The target is a protein from Maribacter that contains a co-chaperone DjlA N-terminal domain, and the sequence here may be just one domain of it. The site is a largely helical surface, bordered by loops, where acidic side chains lie among hydrophobic ones.

Target sequence: MNFEISEKLAIVKVIDALIHADGIVHNGEIHAFGKLMKILDFDANFLIQARFLETEQSISMVRNFSQEKKDMLENLMAEMAKADGFVHQKEIDMMENVLSAIKLQMHSSV

Starting nanobody: QVQLVESGGGLVQAEGSLRLSCLVSGDTFDSSLLGWYRQAPGKQREFVARINILGIVRYADSVRGRFTISKDNSKKTLYLQMGSLQPEDTAVYYCRLLYRETYWGQGTQVTVSS

Predicted starting complex, target first:
């Protein structure tokens, strides 16, 4: 599944906001983010560009993804949550909250 | 190379139960979003249930409370326990694996007679 550049930036923004949710960035999160960037075939500048985006606008774009794209994002976020290293339970809980918010349309669109 | 093989379908009377299995070959099972879909004749394939790599499950409203998705990572097998079956559950049931791309099984027929 291919994402457009604007979609990749929105994904990176949502995940970047999640990683920084409690103000603490762990080595496991850095490693997992590196894996995500490689999987999404990001250019070196994508993270810098994503940080200029507004979080709510990025969440809105992700909520409008096709179900296949939402499924891919869910799996990518779950991989990041399980990455080798030191992801705190708080960040796992935040990822579950974001995944639930993104998947809300799945239950209502039936 | 990923292959998915469903089994456990068949003919069952209304209010009956069936358990579907999906055996996954390859090494991505533990890292994949897994799910069950179904397609009745003349209809589009529809979502039934999913389980992600964290164990979070979701169900279609039409099967909530009657069906249970689960997996066994050691056996590389995805399950769907179907209870309180109704004729409207009649369909071909497909196993789905999503890792970097989507893979589908060949499907198993479930037929619920009244």
């Amino acid at each position: 599944m291919n994402f457009e550049i604007s979609e990749k930036l929105a994904i990176v923004k949502v995940i970047d906001a999640l990683i920084h949710a409690d103000g603490i960035v762990h080595n496991g999160e850095i490693h997992a983010f590196g894996k995500l960037m490689k999987i999404l075939d990001f250019d070196a500048n994508f993270l810098i560009q994503a940080r200029f985006l507004e979080t709510e606008q990025s969440i809105s774009m992700v909520r409008n993804f096709s179900q296949e794209k939402k499924d891919m994002l869910e799996n990518l976020m779950a991989e990041m949550a399980k990455a080798d290293g030191f992801v705190h339970q708080k960040e796992i809980d935040m990822m579950e909250n974001v995944l639930s918010a993104i998947k809300l349309q799945m239950h209502s669109s039936v | 190379q990923v292959q998915l093989v469903e089994s456990g379908g068949g003919l069952v009377q209304a209010e009956g139960s069936l358990r579907l299995s999906c055996l996954v070959s390859g090494d991505t099972f533990d890292s994949s979003l897994l799910g069950w879909y179904r397609q009745a004749p003349g209809k589009q394939r529809e979502f039934v249930a999913r389980i992600n790599i964290l164990g979070i499950v979701r169900y279609a409203d039409s099967v909530r409370g009657r069906f249970t998705i689960s997996k066994d990572n050691s056996k590389k097998t995805l399950y769907l326990q179907m209870g309180s079956l109704q004729p409207e559950d009649t369909a071909v049931y497909y196993c789905r694996l999503l890792y970097r791309e989507t893979y589908w099984g060949q499907g198993t027929q479930v037929t619920v007679s009244s």

All structures and binding effects described here come from computation, and none has been measured. Residues are numbered sequentially along each chain, without an antibody numbering scheme.

At the start, the binder's CDR1 backbone hydrogen-bonds to target Asn75, while arginines in CDR2 and CDR3 pair with target Glu68, Asp71, Glu74 and Glu79. Each design is made from the best so far, the incumbent, and compared with it.

## Positions 50, 98 and 101

Binder Arg50 forms salt bridges with target Asp71 and Glu74, Leu98 rests against target Asp71 and Met72, and Glu101 has no steady partner. What happens with Arg50 to Tyr, Leu98 to Gly and Glu101 to Pro?

The design ranks far worse, and no reliable pose emerges. Lost charge pairing, lost packing and an altered CDR3 backbone could each contribute.

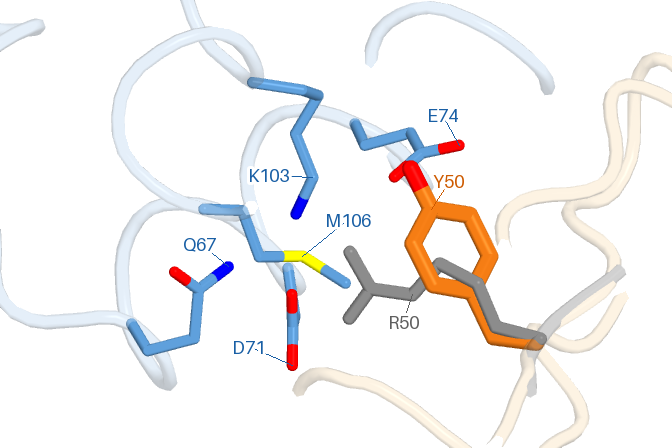
Arg50 to Tyr, overlaid on the earlier pose, with the old side chain gray, the new orange, and target Asp71 and Glu74 among the residues in blue. Dashes in these pictures mark polar contacts in a single prediction; the text follows the consensus of the predictions, so the two can differ.

## Replacing arginines

Binder Arg100 pairs with target Glu79, much as Arg50 does with its acids. Arg58 grazes target Leu99, Lys103 and His107, and Tyr99 grazes target Asn75 and Glu79. How do Arg50 to Glu, Arg58 to Met, Tyr99 to Lys and Arg100 to Asn fare?

They are computed to be highly unfavorable, leaving the binder's placement uncertain. Glu50 would probably repel the target's acids, although its effect is not isolated.

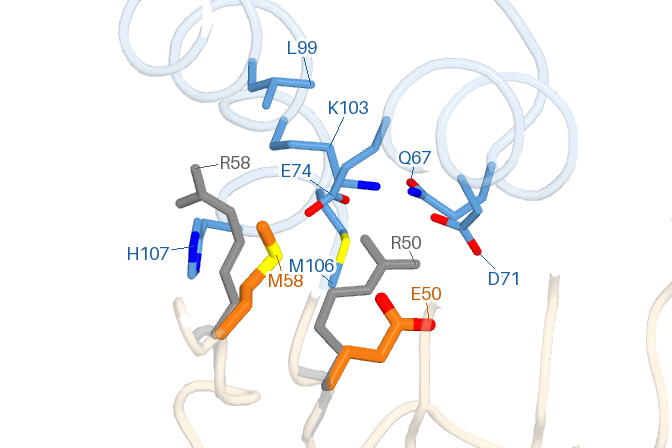
Arg50 to Glu and Arg58 to Met, overlaid on the earlier pose near target Asp71, Glu74 and His107.

## Tryptophan at 58

Given its light contact with target Leu99, Lys103 and His107, what does changing binder Arg58 to Trp do alone?

The ranking is essentially unchanged, so the starting design stays. Trp58 lies against target His107, and binder Arg100 gains a backbone hydrogen bond with target Met1. Added contacts need not make a better design.

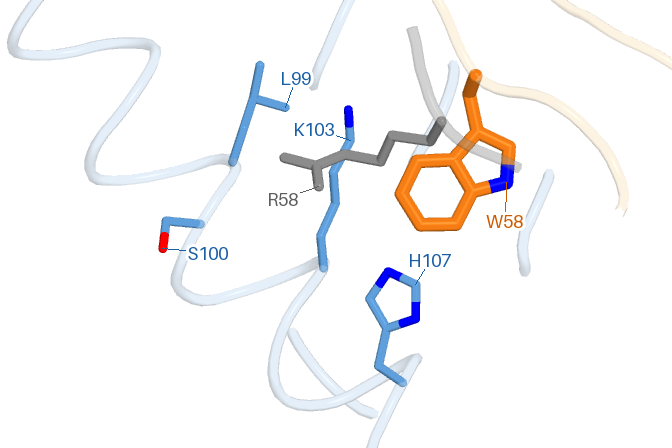
Arg58 to Trp beside target Leu99, Lys103 and His107.

## A less polar surface

Binder Ile56 brushes target Glu96, Arg58 is loosely engaged, Tyr59 has no steady contact, and Arg100 pairs with target Glu79. What follows from Ile56 to Leu, Arg58 to Ile, Tyr59 to Phe and Arg100 to Tyr?

Predicted affinity holds about level, and the incumbent remains. Ile58 meets target Met106, while Tyr100 packs against target Ile39 and Met72 and hydrogen-bonds to Glu79. Losses elsewhere, including binder Arg96's salt bridge to target Glu68, may cancel these gains.

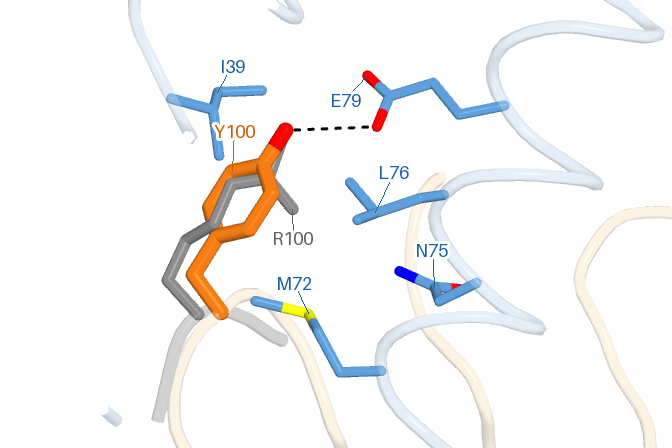
Arg100 to Tyr with target Ile39, Met72 and Glu79.

## Across all the CDRs

Binder Ser32 skims target Asn75, Thr102 hydrogen-bonds to target Glu68, and Arg50 and Arg100 make their salt bridges. Where do Ser32 to Ala, Arg50 to Tyr, Arg100 to Tyr and Thr102 to Val lead?

They are predicted to destabilize the complex greatly, and no dependable pose results. Since Tyr100 is tolerated in the previous design, suspicion falls more on removing Arg50.

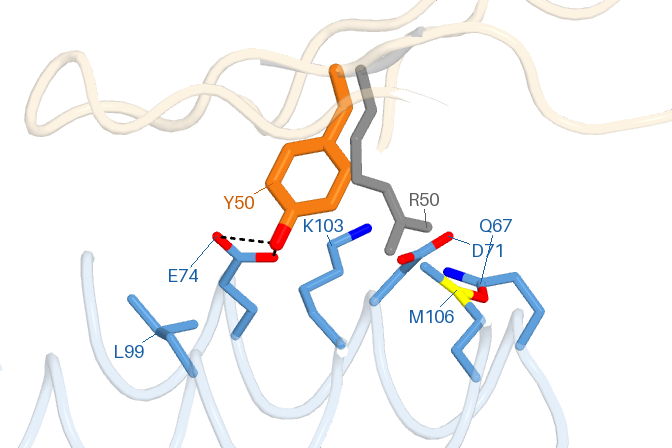
Arg50 to Tyr near target Asp71 and Glu74.

## Lysine at 59

Binder Tyr59 has no regular partner on this acidic target. Does Tyr59 to Lys make a difference?

It ranks about the same and is not kept. Binder Arg58 now leans on target Met106, but the lysine finds no partner. Positive charge apparently needs an acid within reach to be useful.

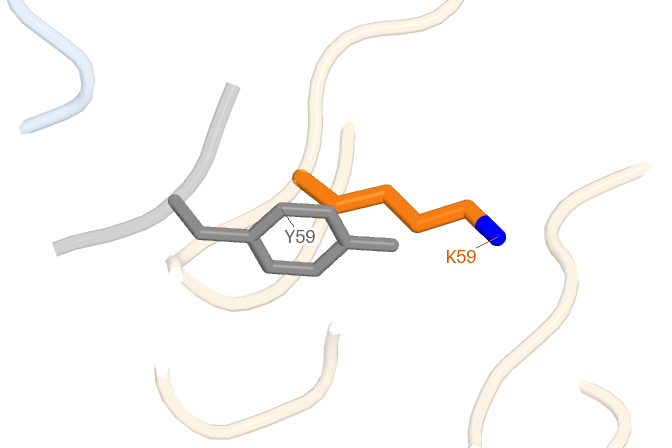
Tyr59 to Lys, with no target residue near enough to draw.

## Reshaping hydrophobic contacts

Binder Ile53 and Leu54 cover target Ala78 and Lys82, with Ile53 also reaching Glu79. Leu98 sits on target Asp71 and Met72, and Tyr99 makes only light contact. What of Ile53 to Val, Leu54 to Ile, Leu98 to Gly and Tyr99 to Phe?

Predicted affinity decreases. The pose shifts, Val53 and Ile54 lose target Lys82, and Gly98 scarcely reaches target Met72. Salt bridges from binder Arg96 to target Asp71 and binder Arg100 to target Glu79 also disappear, suggesting that the original packing helps align the charges.

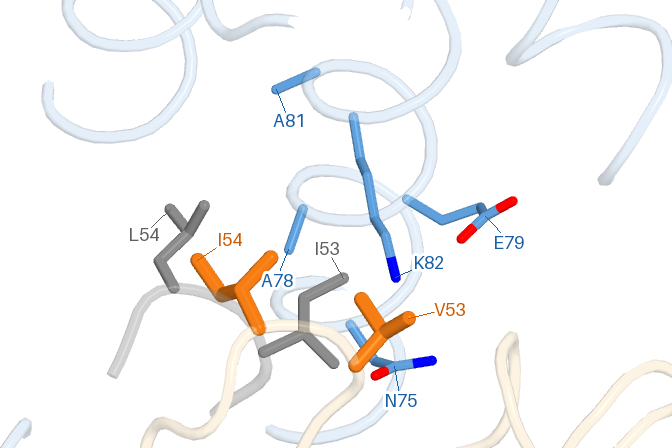
Ile53 to Val and Leu54 to Ile by target Ala78, Glu79 and Lys82.

## Isoleucine at 52

Binder Asn52 hydrogen-bonds to target Glu74. What is the effect of Asn52 to Ile, a nonpolar residue of similar size?

This mutation alone is predicted to weaken binding sharply, and the binder cannot be placed with confidence. Isoleucine's side chain cannot donate a hydrogen bond, so it probably crowds the carboxylate without satisfying it.

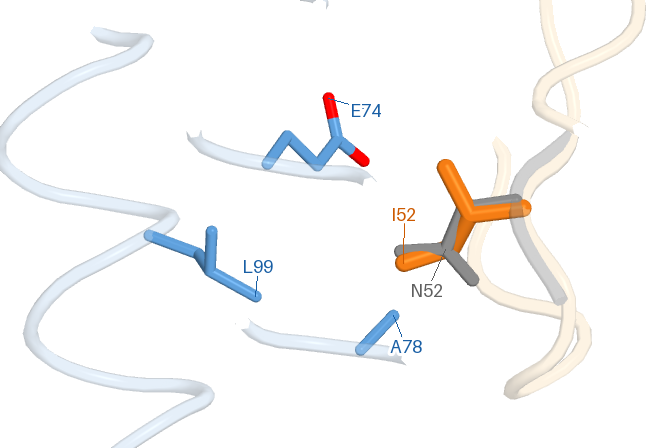
Asn52 to Ile, overlaid on the earlier pose near target Glu74 and Ala78.

## Smaller residues in CDR3

Binder Leu98 contacts target Asp71 and Met72, Tyr99 brushes target Asn75 and Glu79, and Glu101 is unengaged. How does the complex respond to Leu98 to Val, Tyr99 to Asn and Glu101 to Gly?

The design ranks far worse, with no trustworthy pose. Smaller side chains and a flexible glycine might loosen the loop, but no single mutation can be blamed.

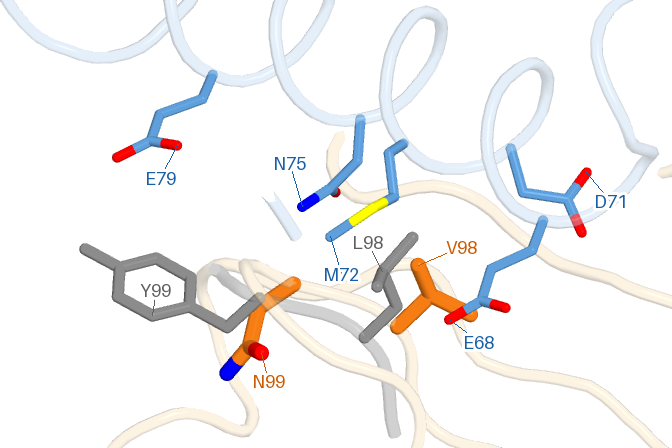
Leu98 to Val and Tyr99 to Asn near target Asp71, Met72 and Asn75.

## Isoleucine at 102

Binder Thr102 hydrogen-bonds to target Glu68. What comes of Thr102 to Ile, which keeps the branching but removes the hydroxyl?

Predicted affinity increases, and this design becomes the incumbent. Ile102 packs against target Glu68 and binder Leu98 gains contact with target Asn75, though binder Arg96 loses its bridge to Glu68. Polar bonds to this glutamate may be worth less than packing, perhaps because water competes for them.

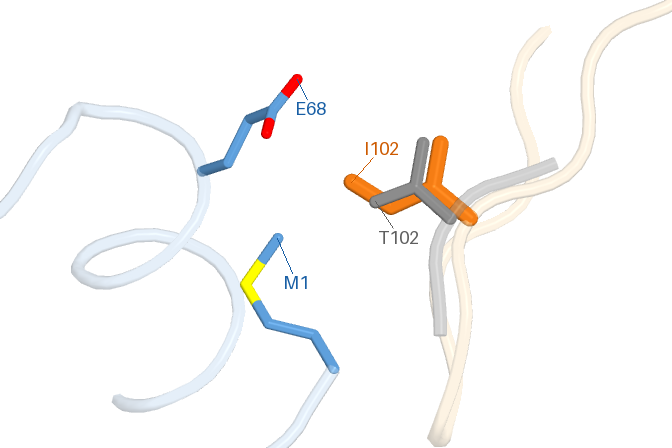
Thr102 to Ile with target Met1 and Glu68.

## Positions 30, 58 and 98

In the new incumbent, Asp30 has no steady contact, Arg58 lies against target Gln105, and Leu98 touches target Asp71, Met72 and Asn75. What do Asp30 to Ser, Arg58 to Tyr and Leu98 to Val bring?

They are predicted to stabilize the complex, and all are carried forward. Tyr58 hydrogen-bonds to target Glu96 and rests on Met106. Val98 keeps its packing with target Asp71 and Met72 and adds a backbone hydrogen bond to Asn75. Ser30 stays unengaged. Together the gains plausibly outweigh binder Arg50's lost bridge to target Asp71.

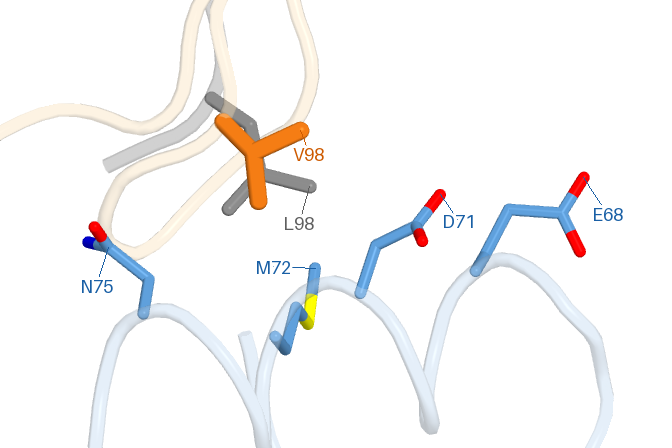
Leu98 to Val beside target Asp71, Met72 and Asn75.

## Exchanging polar side chains

Binder Ser31 bonds through its backbone to target Asn75, and Arg50 engages target Glu74, Leu104 and Gln105. Tyr99 makes glancing contacts, while Glu101 now bonds to target Met1's backbone. What about Ser31 to Asn, Arg50 to Thr, Tyr99 to Thr and Glu101 to Met?

The combination is computed to be strongly unfavorable, and its pose is unresolved. Short, neutral threonine cannot reproduce Arg50's salt bridge, a likely cost shared by every replacement tried there.

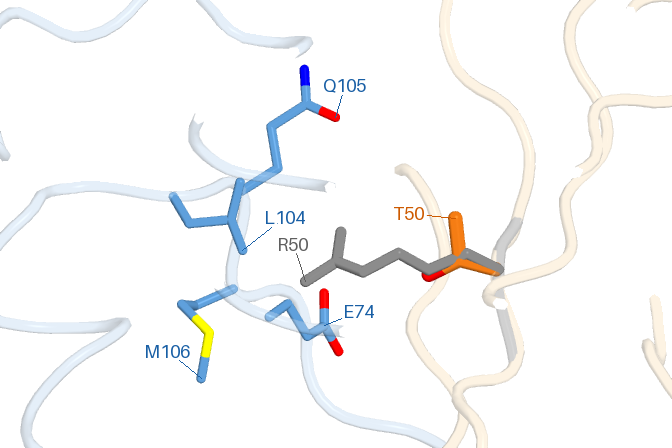
Arg50 to Thr, overlaid on the earlier pose near target Glu74, Leu104 and Gln105.

## Arginine at 58

Binder Tyr58 engages target Glu96 and Met106. Ser32 and Tyr99 lightly touch the area around target Asn75, and Val57 skims target His107 and Ser109. How do Ser32 to Gly, Val57 to Ile, Tyr58 to Arg and Tyr99 to Asn compare?

Predicted affinity decreases steeply. Arg58 loses tyrosine's contacts and sits against target Lys103, where like charges probably repel. Binder Val98 also loses its backbone bond to target Asn75.

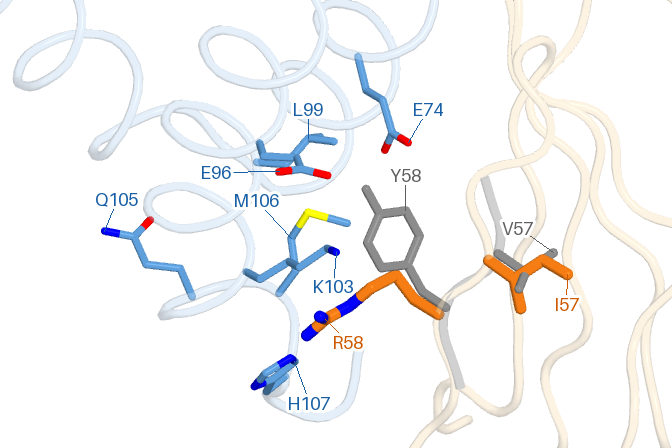
Tyr58 to Arg and Val57 to Ile near target Glu96, Lys103 and Met106.

## Aliphatic residues in CDR2 and CDR3

Binder Ile53 fits against target Ala78, Glu79 and Lys82, and Val98 engages target Asp71, Met72 and Asn75. Ile56 and Val57 hardly reach the target. What results from Ile53 to Phe, Ile56 to Thr, Val57 to Pro and Val98 to Arg?

This design ranks far below the incumbent and lacks a convincing pose. Phe53 and Arg98 may be too bulky, and proline may distort CDR2.

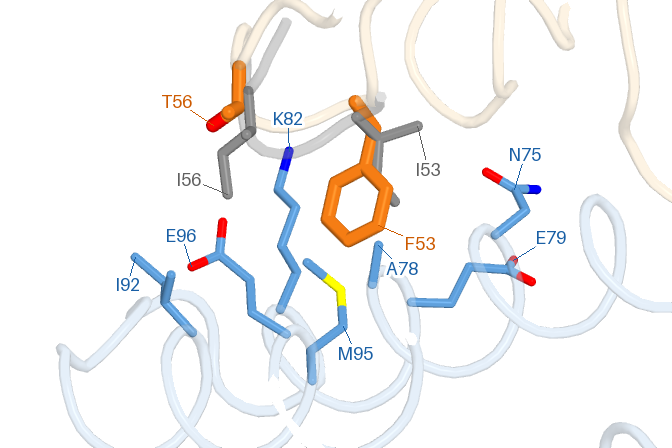
Ile53 to Phe and Ile56 to Thr, overlaid on the earlier pose near target Ala78, Lys82 and Met95.

## Around the rim

Binder Thr28 and Gly55 have no steady contacts. Ser32 grazes target Asn75, and Tyr99 grazes target Met72, Asn75 and Glu79. What should we expect from Thr28 to Ile, Ser32 to Gly, Gly55 to Arg and Tyr99 to His?

The set is predicted to strengthen binding and gives the new incumbent. Ile28 and Arg55 find no partner, while Gly32 and His99 touch only lightly. The contacts do not explain the gain.

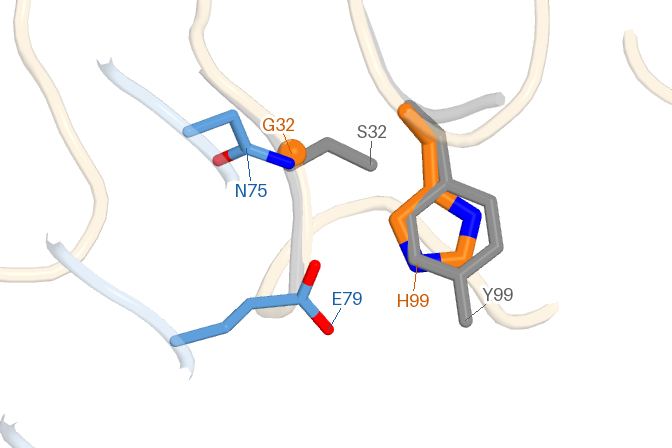
Tyr99 to His and Ser32 to Gly with target Asn75 and Glu79.

## Positions 33, 57, 59 and 99

Binder Leu33 covers target Asp71, Glu74 and Asn75, bonding to the last through its backbone. Tyr59 now shares a backbone hydrogen bond with target His107 and rests on Ser109, while Val57 and His99 make slight contacts. How do Leu33 to Ile, Val57 to Phe, Tyr59 to Ile and His99 to Asn turn out?

They are predicted to destabilize the complex severely. Ile33 keeps the packing, but Phe57 and Ile59 disengage, and target Asn75 loses its bonds to the binder backbone at 31, 33 and 98. Packing seemingly cannot make up for that network.

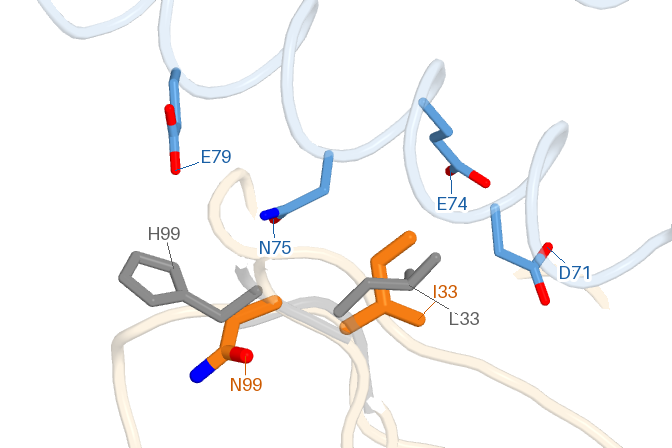
Leu33 to Ile and His99 to Asn by target Asp71, Glu74 and Asn75.

## Size and charge in CDR3

Binder Val98 engages target Asp71, Met72 and Asn75, Glu101 bonds to target Met1, and Ile102 lies on target Glu68 and Met72. What happens with Val98 to Ala, Glu101 to Tyr and Ile102 to Arg?

The result is computed to be very unfavorable, with no reliable placement. Arginine could in principle pair with target Glu68, but losing hydrophobic cover over Met72 may cost more.

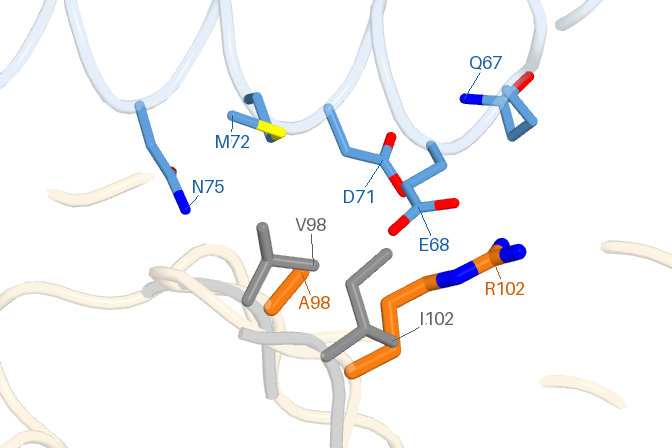
Val98 to Ala and Ile102 to Arg near target Glu68, Asp71 and Met72.

## Charges in CDR2

Binder Leu54 nestles among target Ala78, Lys82, Val87 and Met95, and Val57 skims the target's tail. Tyr58 engages target Glu96, Met106 and His107, while Ile102 covers target Glu68 and Met72. Where do Leu54 to Glu, Val57 to Ile, Tyr58 to Arg and Ile102 to Met rank?

They rank far worse, and the pose is uncertain. Glu54 would put a charge in a mostly nonpolar patch, and Arg58 may again meet target Lys103.

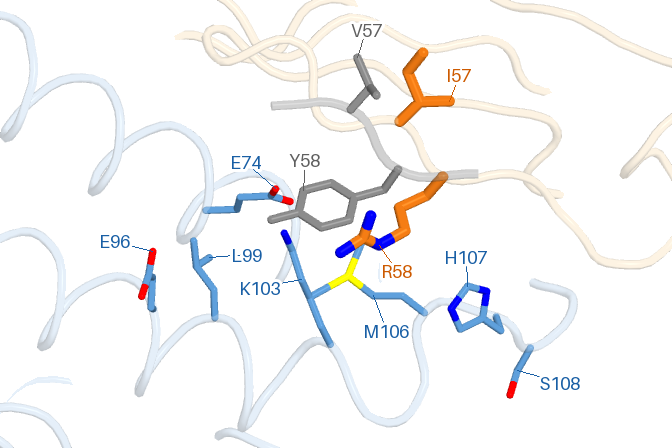
Tyr58 to Arg and Val57 to Ile with target Glu96, Lys103 and His107.

## Serine at 100

Binder Arg100 lies along target Met1 and Ile39 and pairs with Glu79. What does Arg100 to Ser do alone?

It is predicted to weaken binding greatly. Ser100 makes only a backbone hydrogen bond with target Met1, and binder Glu101 loses its own bond there. Since an earlier design tolerates Tyr100, the likely need is a side chain long enough both to pack and to bond with target Glu79.

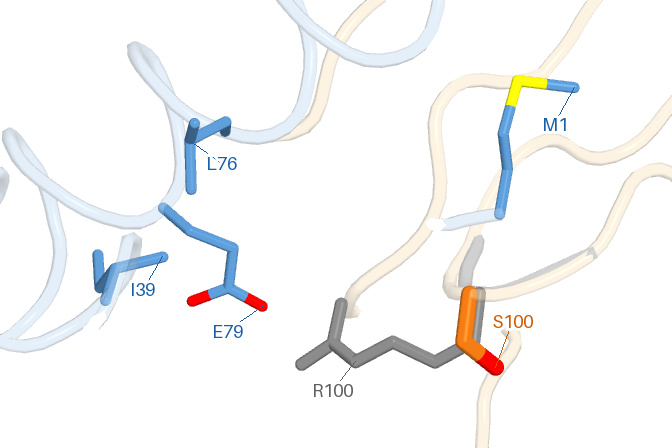
Arg100 to Ser with target Met1, Ile39 and Glu79.

## What the target asks of a binder

The best design ranks far better than the start. It carries Thr102 to Ile; then Asp30 to Ser, Arg58 to Tyr and Leu98 to Val; and then Thr28 to Ile, Ser32 to Gly, Gly55 to Arg and Tyr99 to His.

Final sequence: QVQLVESGGGLVQAEGSLRLSCLVSGDIFSSGLLGWYRQAPGKQREFVARINILRIVYYADSVRGRFTISKDNSKKTLYLQMGSLQPEDTAVYYCRLVHREIYWGQGTQVTVSS

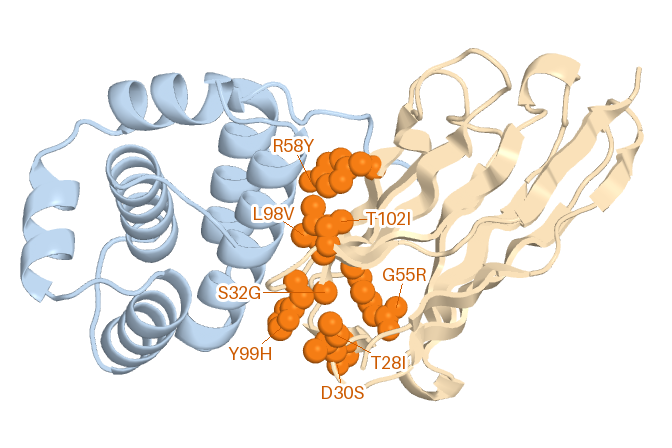
The final complex, with the target pale blue, the binder pale orange and the mutated side chains as orange spheres.

The predictions favor polar partners for the target's acidic helix: binder Arg50 and Asn52 for target Glu74, Arg96 for target Asp71, and a long hydrogen-bond donor such as Arg100 for target Glu79. Single mutations support positions 52 and 100 directly. The favored designs also keep the binder backbone at 31, 33 and 98 bonded to target Asn75.

Around this center, the predictions favor aliphatic packing from binder Leu33, Ile53, Leu54, Val98 and Ile102, although only the last is tested alone. Binder Tyr58 appears to suit its place by offering a hydroxyl to target Glu96 and a ring to Met106 and His107, with binder Tyr59 holding the same tail.

They argue against removing binder Arg50, putting isoleucine at 52 or shortening 100 to serine. Less certainly, because the mutations come in groups, they disfavor charges at 54, 98 or 102, very small residues at 98, asparagine at 99, and an arginine at 58 facing target Lys103.